# A nanobody against a bacterial DUF2508 family protein

The target, a DUF2508 family protein from bacteria: MFGKKKNPATYDEKYLLQELMMTKKAMYTAYSNLDNVTDPDLIDCYIYQLNSEQKRYNYLLAKAKESQLSASEF

The starting nanobody, numbered sequentially along its chain: QVQLVESGGGLVQAGGSLRLSCAASGYTSSIRWWGWFRQAPGKEREGVAAMKVKDDRILYADSVKGRFTISRDKGKNTVYLQMDSLKPEDTATYYCAAIILDSSGIVILQWGQGTQVTVSS

Structure prediction before any mutation:
């Protein structure tokens, strides 16, 4: 797969894996921010962040499974 | 996987009390936060109470502080919301939530199905 960026399917697979990893990191960041919350007004903020990122992650995960990408990348 | 089931909702007169329960099943040792949220018709879902599992730190929305109490039964993987001095403004669907960190480092926000609380004047 690597080094063959001209193949549209291979490029889509690499982009999809990168977005999955970025979304996974975004969820952990929101969780980490919630872990440090001292102001209860921020509860809703971080929960909305988590909910949004989780929906995106689940969408991307479903797309990855349709393209049969390796699960070891996640 | 974690599944959450709420119970204890109902109709109550203003000034009354209700106790909501949320029972978790599955890989419950991975739960890092418990939360109670509520949504009234035409309004956004809002946080009511949250509890950090590691140190039992508790946070409440200002609108319920002093009237609502979150607690848990560590032996039963159950979180509670004791709601006292209920007001018509507390009428909403109440949702249990859990934040899970699984063994692969994936953060999961899990919701229950919701239970209706109606406070009559």
């Amino acid at each position: 797969m690597f080094g063959k960026k001209k193949n549209p399917a291979t490029y889509d697979e690499k982009y999809l894996l990168q977005e999955l990893m970025m979304t996974k990191k975004a969820m952990y960041t929101a969780y980490s921010n919630l872990d440090n919350v001292t102001d209860p007004d921020l509860i809703d903020c971080y929960i909305y962040q988590l909910n949004s990122e989780q929906k995106r992650y689940n969408y991307l995960l479903a797309k990855a499974k349709e393209s049969q990408l390796s699960a070891s990348e996640f | 996987q974690v599944q959450l089931v709420e119970s204890g909702g109902g109709l109550v007169q203003a000034g009354g009390s209700l106790r909501l329960s949320c029972a978790a099943s599955g890989y419950t040792s991975s739960i890092r936060w418990w939360g109670w949220f509520r949504q009234a018709p035409g309004k956004e879902r809002e946080g009511v109470a949250a509890m950090k599992v590691k140190d039992d730190r508790i946070l409440y929305a200002d609108s319920v502080k002093g009237r609502f109490t979150i607690s848990r039964d560590k032996g039963k993987n159950t979180v509670y919301l004791q709601m006292d001095s209920l007001k018509p403004e507390d009428t909403a669907t109440y949702y249990c939530a859990a934040i899970i960190l699984d063994s692969s480092g994936i953060v999961i926000l899990q919701w229950g199905q919701g239970t209706q609380v109606t406070v009559s004047s």

However plausible they look, all structures and binding effects described here are computed predictions, not measurements.

## CDR1 and CDR2, beside target Y31 and D35

The R32Y variant, set against the starting design, is predicted to be a far weaker binder. In CDR1, R32 rests against target Y31, but with tyrosine there the model finds no reliable docking. A rigid ring may fit poorly where a flexible chain lay.

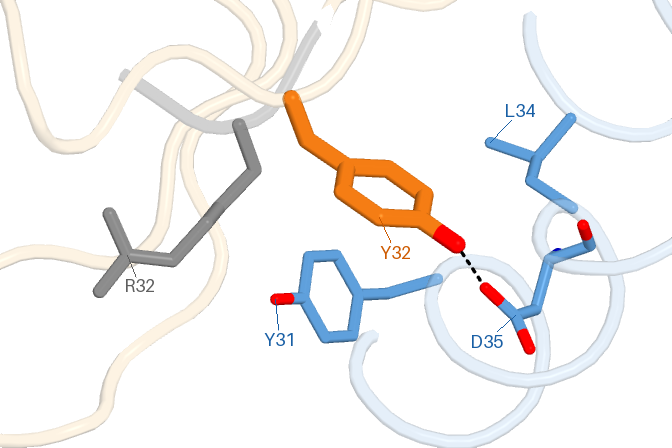
R32Y beside target Y31, L34 and D35, with the old side chain gray, the new one orange and target residues blue. Only one of the repeated predictions is pictured each time, with dashes for its possible hydrogen bonds; a bond that most other predictions lack is treated as absent in the text.

With K54R, predicted binding persists essentially unchanged. Neither lysine nor arginine at this CDR2 position holds a steady contact with the target, so the starting design remains the running best.

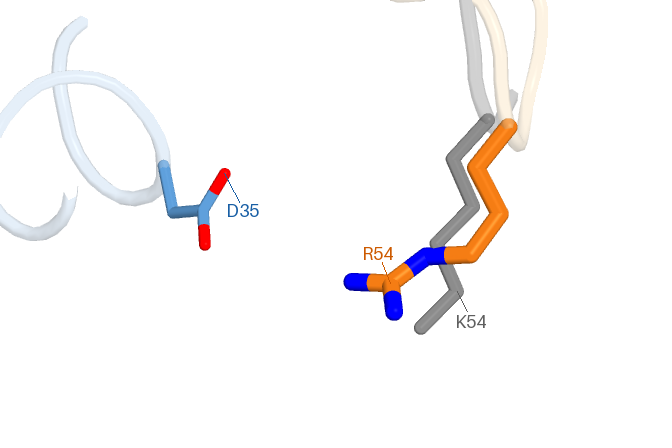
K54R with target D35.

## Binder L109 and L59, along the helix around target I47

Against the target, the L109V variant is predicted to perform far worse than the running best. L109, in CDR3, lies against target I47, L50 and N51, while its backbone hydrogen-bonds to Q54. The variant has no convincing bound arrangement, perhaps because valine is too short to fill this patch.

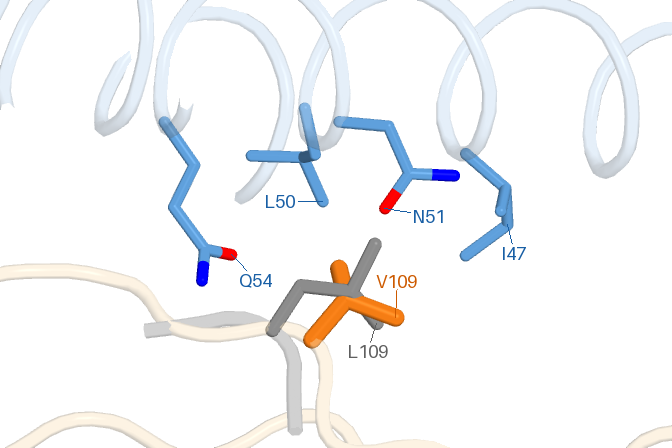
L109V with target I47, L50, N51 and Q54.

L59W badly hurts predicted binding. In CDR2, L59 touches target V37 and I43. Tryptophan instead meets P40, I43 and D44 and hydrogen-bonds to the P40 backbone. Meanwhile, the binder's framework loses the G47 backbone bond to target D44 and the W111 contact with target I47. The bulky ring seems to make its contacts at the framework's expense.

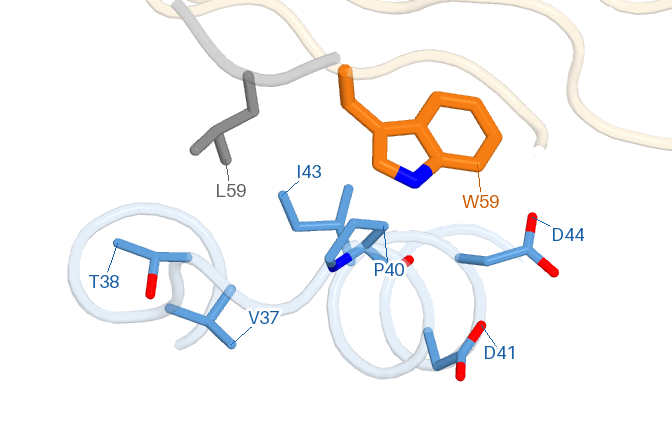
L59W with target V37, T38, P40, D41, I43 and D44.

The L59W+L109S variant is a far weaker predicted binder than the running best. Both leucines' hydrophobic contacts are at stake, and no dependable complex emerges. Since L59W is damaging alone, this tells us little about the serine.

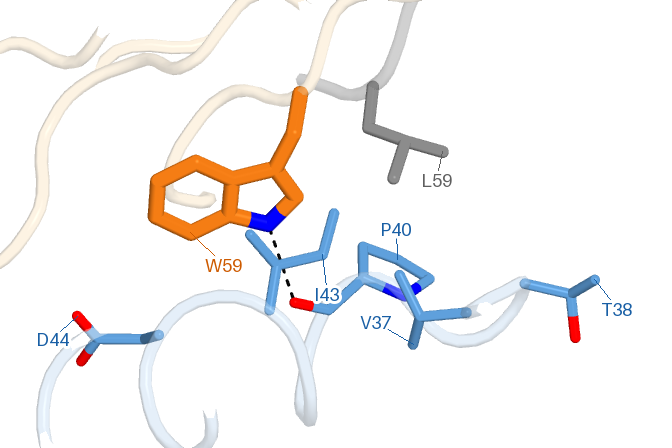
The L59W swap with target V37, T38, P40, I43 and D44.

With L109Q, modelled binding deteriorates sharply, and the nanobody again has no well-defined placement. Glutamine has the length that valine lacks, but its polar amide probably suits target I47 and L50 poorly.

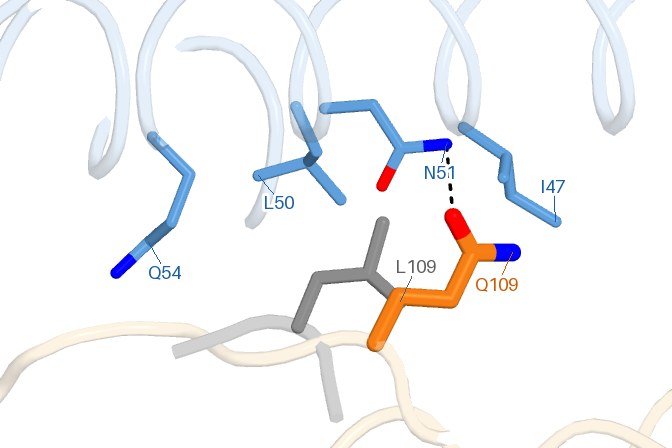
L109Q with target I47, L50, N51 and Q54.

## CDR3, along target K24 to Q54

The G105I variant is predicted to perform better than the running best, and takes its place. Glycine in CDR3 only brushes target K24 and Y28, and isoleucine merely grazes Y28, so local contacts do not explain the gain. Elsewhere, binder W33 picks up target I43 and I47, and binder K52 settles against D35. Binder R57 loses its bond to the D35 backbone, and I106 loosens from K24. Replacing a flexible glycine may reshape the loop and reseat the nanobody.

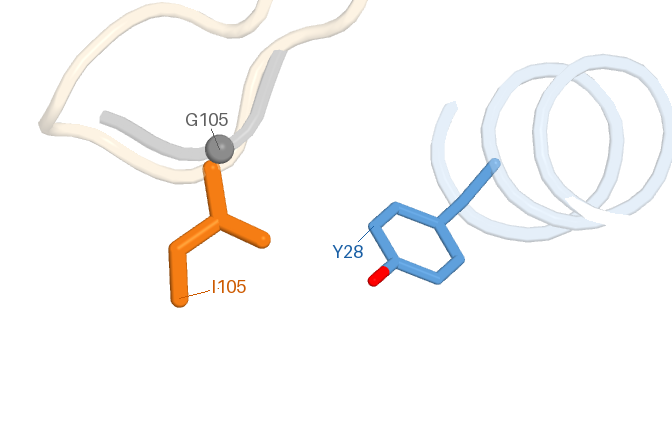
G105I with target Y28.

K54R+I106L helps predicted binding, and both swaps are carried forward. Where K54 scarcely reached target D35, R54 forms a salt bridge with it. Where I106 skimmed target K24, L106 lies against K24 and Y57, and the binder's S104 backbone hydrogen-bonds to K24. K54R alone was neutral, but that was before G105I, so either swap could contribute.

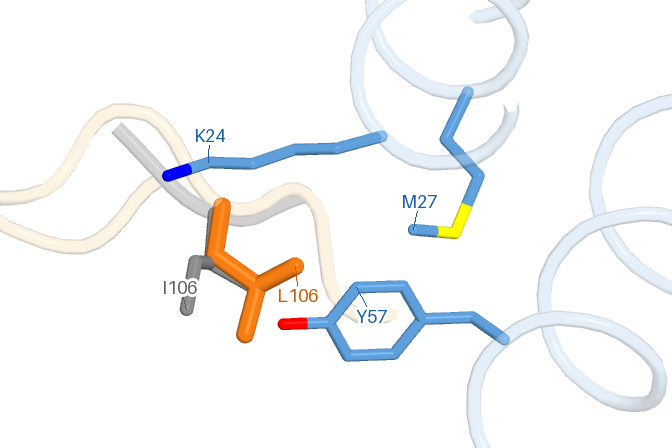
The I106L swap with target K24, M27 and Y57.

The L109S variant, set against this running best, is expected to bind far more weakly. No trustworthy docking remains. Serine is both small and polar, so it presumably cannot replace leucine against target I47, L50 and N51.

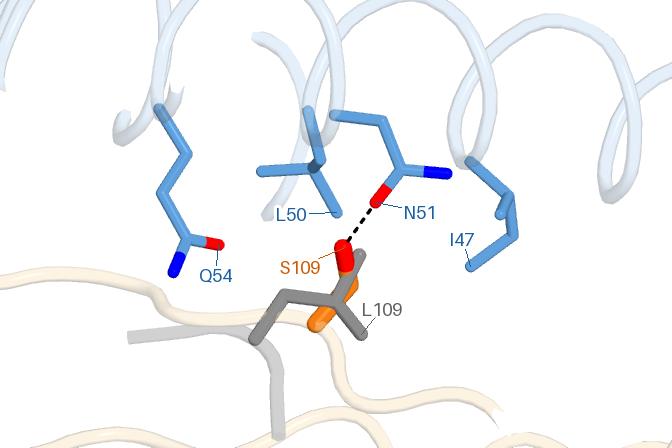
L109S with target I47, L50, N51 and Q54.

## CDR2 and CDR1, around the target's D35–T38 turn

With K52I, predicted binding improves, and the variant becomes the running best. In CDR2, K52 had been leaning on target D35 and hydrogen-bonding to the backbone of D35 and V37. Isoleucine keeps only the packing against D35, but its neighbors engage more closely: binder W33 bonds to the target's L34 backbone, and R54 lies against D35 and bonds to its backbone. Removing a nearby positive charge may let R54 settle in, apparently outweighing the loss of the S104 bond to target K24 and the W111 bond to target N51.

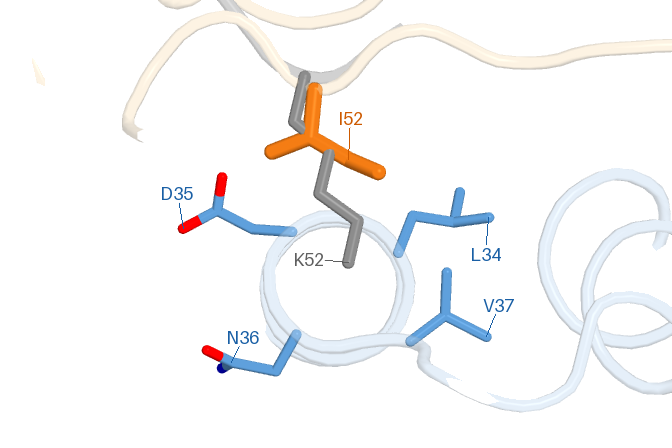
K52I with target L34, D35, N36 and V37.

The R32M+A50G variant is predicted to perform worse than the running best. M32 keeps arginine's contact with target Y31, while glycine in CDR2 gives up A50's faint touch on I43. Binder W33 and I99 lose their contacts with target L34, and R54 its bond to N36, although L59 gains P40 and W111 regains its bond to N51. The grip near L34 seems to loosen, but neither swap can be singled out.

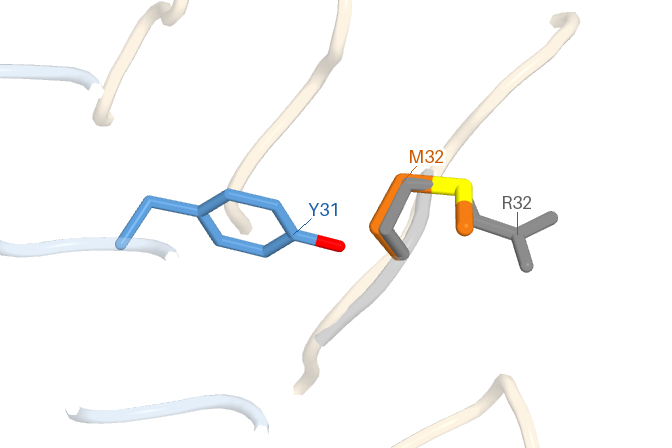
The R32M swap with target Y31.

R57K neither helps nor hurts predicted binding, and is not kept. R57, in CDR2, hydrogen-bonds to the backbone of target D35 and V37. Lysine retains the V37 bond and rests against T38. Binder L59 trades target I43 for P40, and L101 slips off Y31, with little net effect.

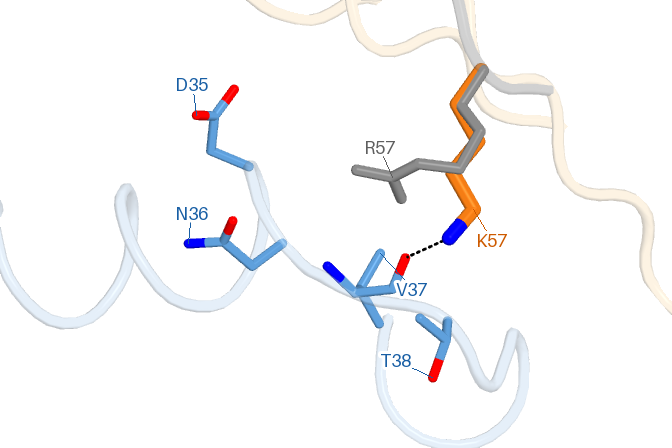
R57K with target D35, N36, V37 and T38.

The A50R+R54Y variant is a far weaker predicted binder than the running best. Unlike the small alanine, R50 reaches target D35 and N36 and bonds to the D35 and V37 backbone. Y54 makes no lasting contact, forfeiting arginine's salt bridge and hydrogen bonds. Binder I99 gains target I47, but W33 loses its bond to L34, and framework F37 and G47 lose their holds on target I47 and D44. The large R50 may push the nanobody out of position, though the swaps' effects cannot be separated.

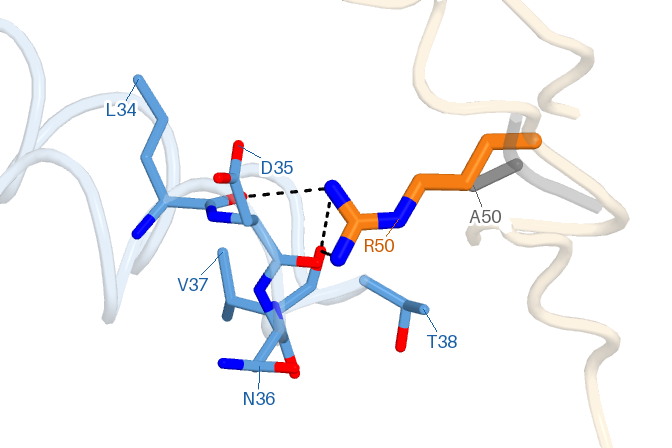
The A50R swap, with the old binder laid onto the new pose, beside target L34, D35, N36, V37 and T38.

With R57H, modelled binding stays about level, and the running best stands. Histidine gives up arginine's hydrogen bonds and only just reaches target V37. Binder R54 loses some contact with D35 and N36, and L59 again trades I43 for P40. Together with R57K, this suggests that R57's bonds are dispensable here.

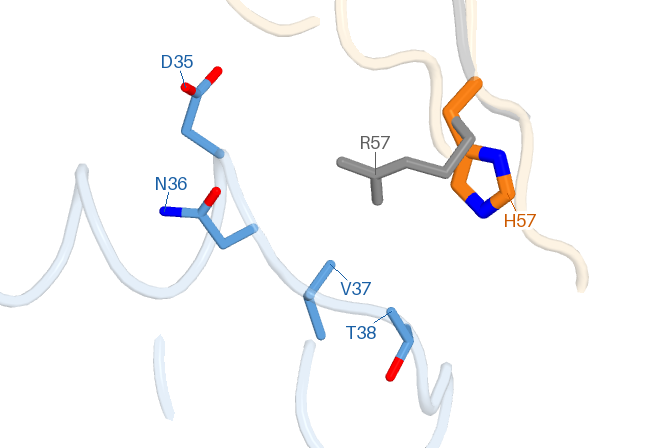
R57H with target D35, N36, V37 and T38.

## The target's Y31–L50 face and neighboring D35

The R32K+L109I variant is predicted to perform on par with the running best, and is not kept. K32 rests on target Y31 as arginine did. I109 preserves the L50 contact and the backbone bond to Q54, while touching I47 in place of N51. Binder W111 now engages N51, and I105 closes on Y28. Isoleucine has leucine's size and hydrophobicity, which probably explains why it is tolerated where valine, glutamine and serine are not.

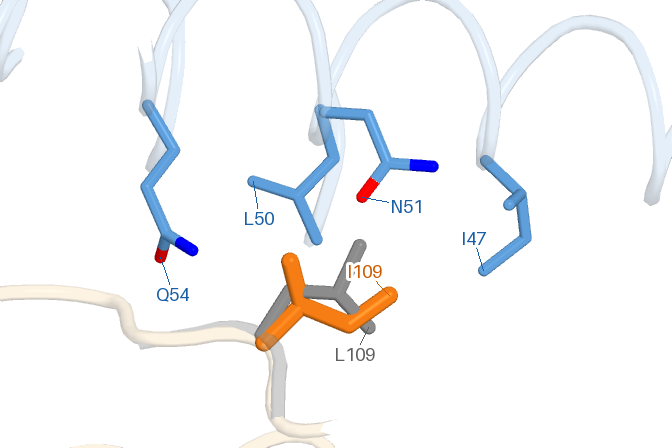
The L109I swap with target I47, L50, N51 and Q54.

R54H makes no clear difference to predicted binding, so arginine stays. Histidine still touches and hydrogen-bonds to target D35, without arginine's salt bridge or its bond to N36. A polar contact with D35 appears to be enough.

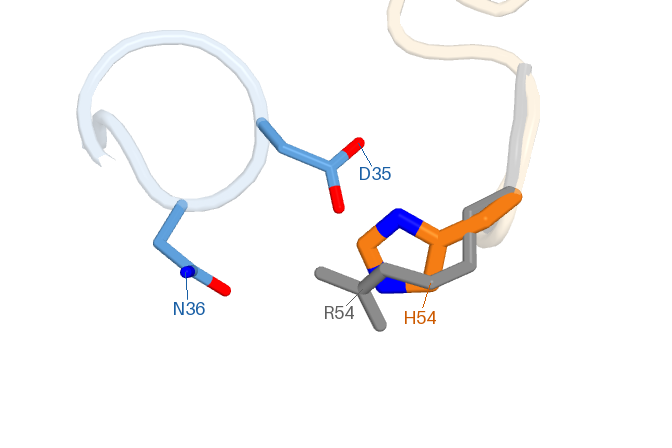
R54H with target D35 and N36.

The I99D+L109D variant, set against the running best, is expected to be a far weaker binder. In CDR3, I99 covers target Y31, L34 and L50, and L109 adjoins it at L50 and N51. With aspartates there, no credible complex forms. Burying negative charges against this largely hydrophobic face is probably costly, though neither swap is tested alone.

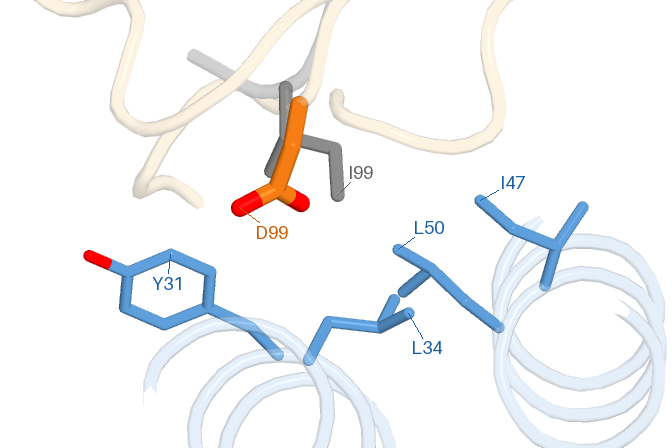
The I99D swap, with the variant laid onto the earlier design's pose, beside target Y31, L34, I47 and L50.

## What this target wants

The best design overall carries K52I+K54R+G105I+I106L. It is predicted to bind far better than the starting nanobody, with a confidently modelled interface.

Its sequence: QVQLVESGGGLVQAGGSLRLSCAASGYTSSIRWWGWFRQAPGKEREGVAAMIVRDDRILYADSVKGRFTISRDKGKNTVYLQMDSLKPEDTATYYCAAIILDSSILVILQWGQGTQVTVSS

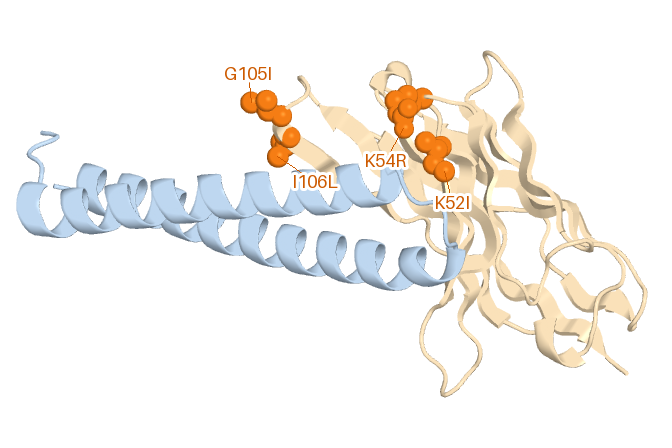
The whole final complex, with the target pale blue, the binder pale orange and side chains that differ from the start as orange spheres.

The predictions favor hydrophobic side chains across the target's helical face. Binder I99, L101, V107 and L109 cover target M27, Y28, Y31, L34 and L50, while W33, F37 and W111 gather around target I47. The framework backbone at R45 and G47 bonds to target Y48 and D44. Of these binder positions, only 109 is probed alone, and it favors leucine, with isoleucine tolerated alongside R32K. Nearby, isoleucine is preferred to glycine at 105, and leucine at 106 lies against target K24 and Y57.

Around target D35, the predictions favor isoleucine over lysine at binder position 52, and arginine or histidine at 54. Position 57 accepts arginine, lysine or histidine. At 32, a flexible arginine or lysine serves against target Y31.

The predictions argue against tyrosine at 32, tryptophan at 59, and shorter or polar side chains at 109. They also disfavor the pairs R32M+A50G, A50R+R54Y and I99D+L109D. New contacts at a swapped residue are no guarantee of better predicted binding, especially when the framework loses its hold on the target.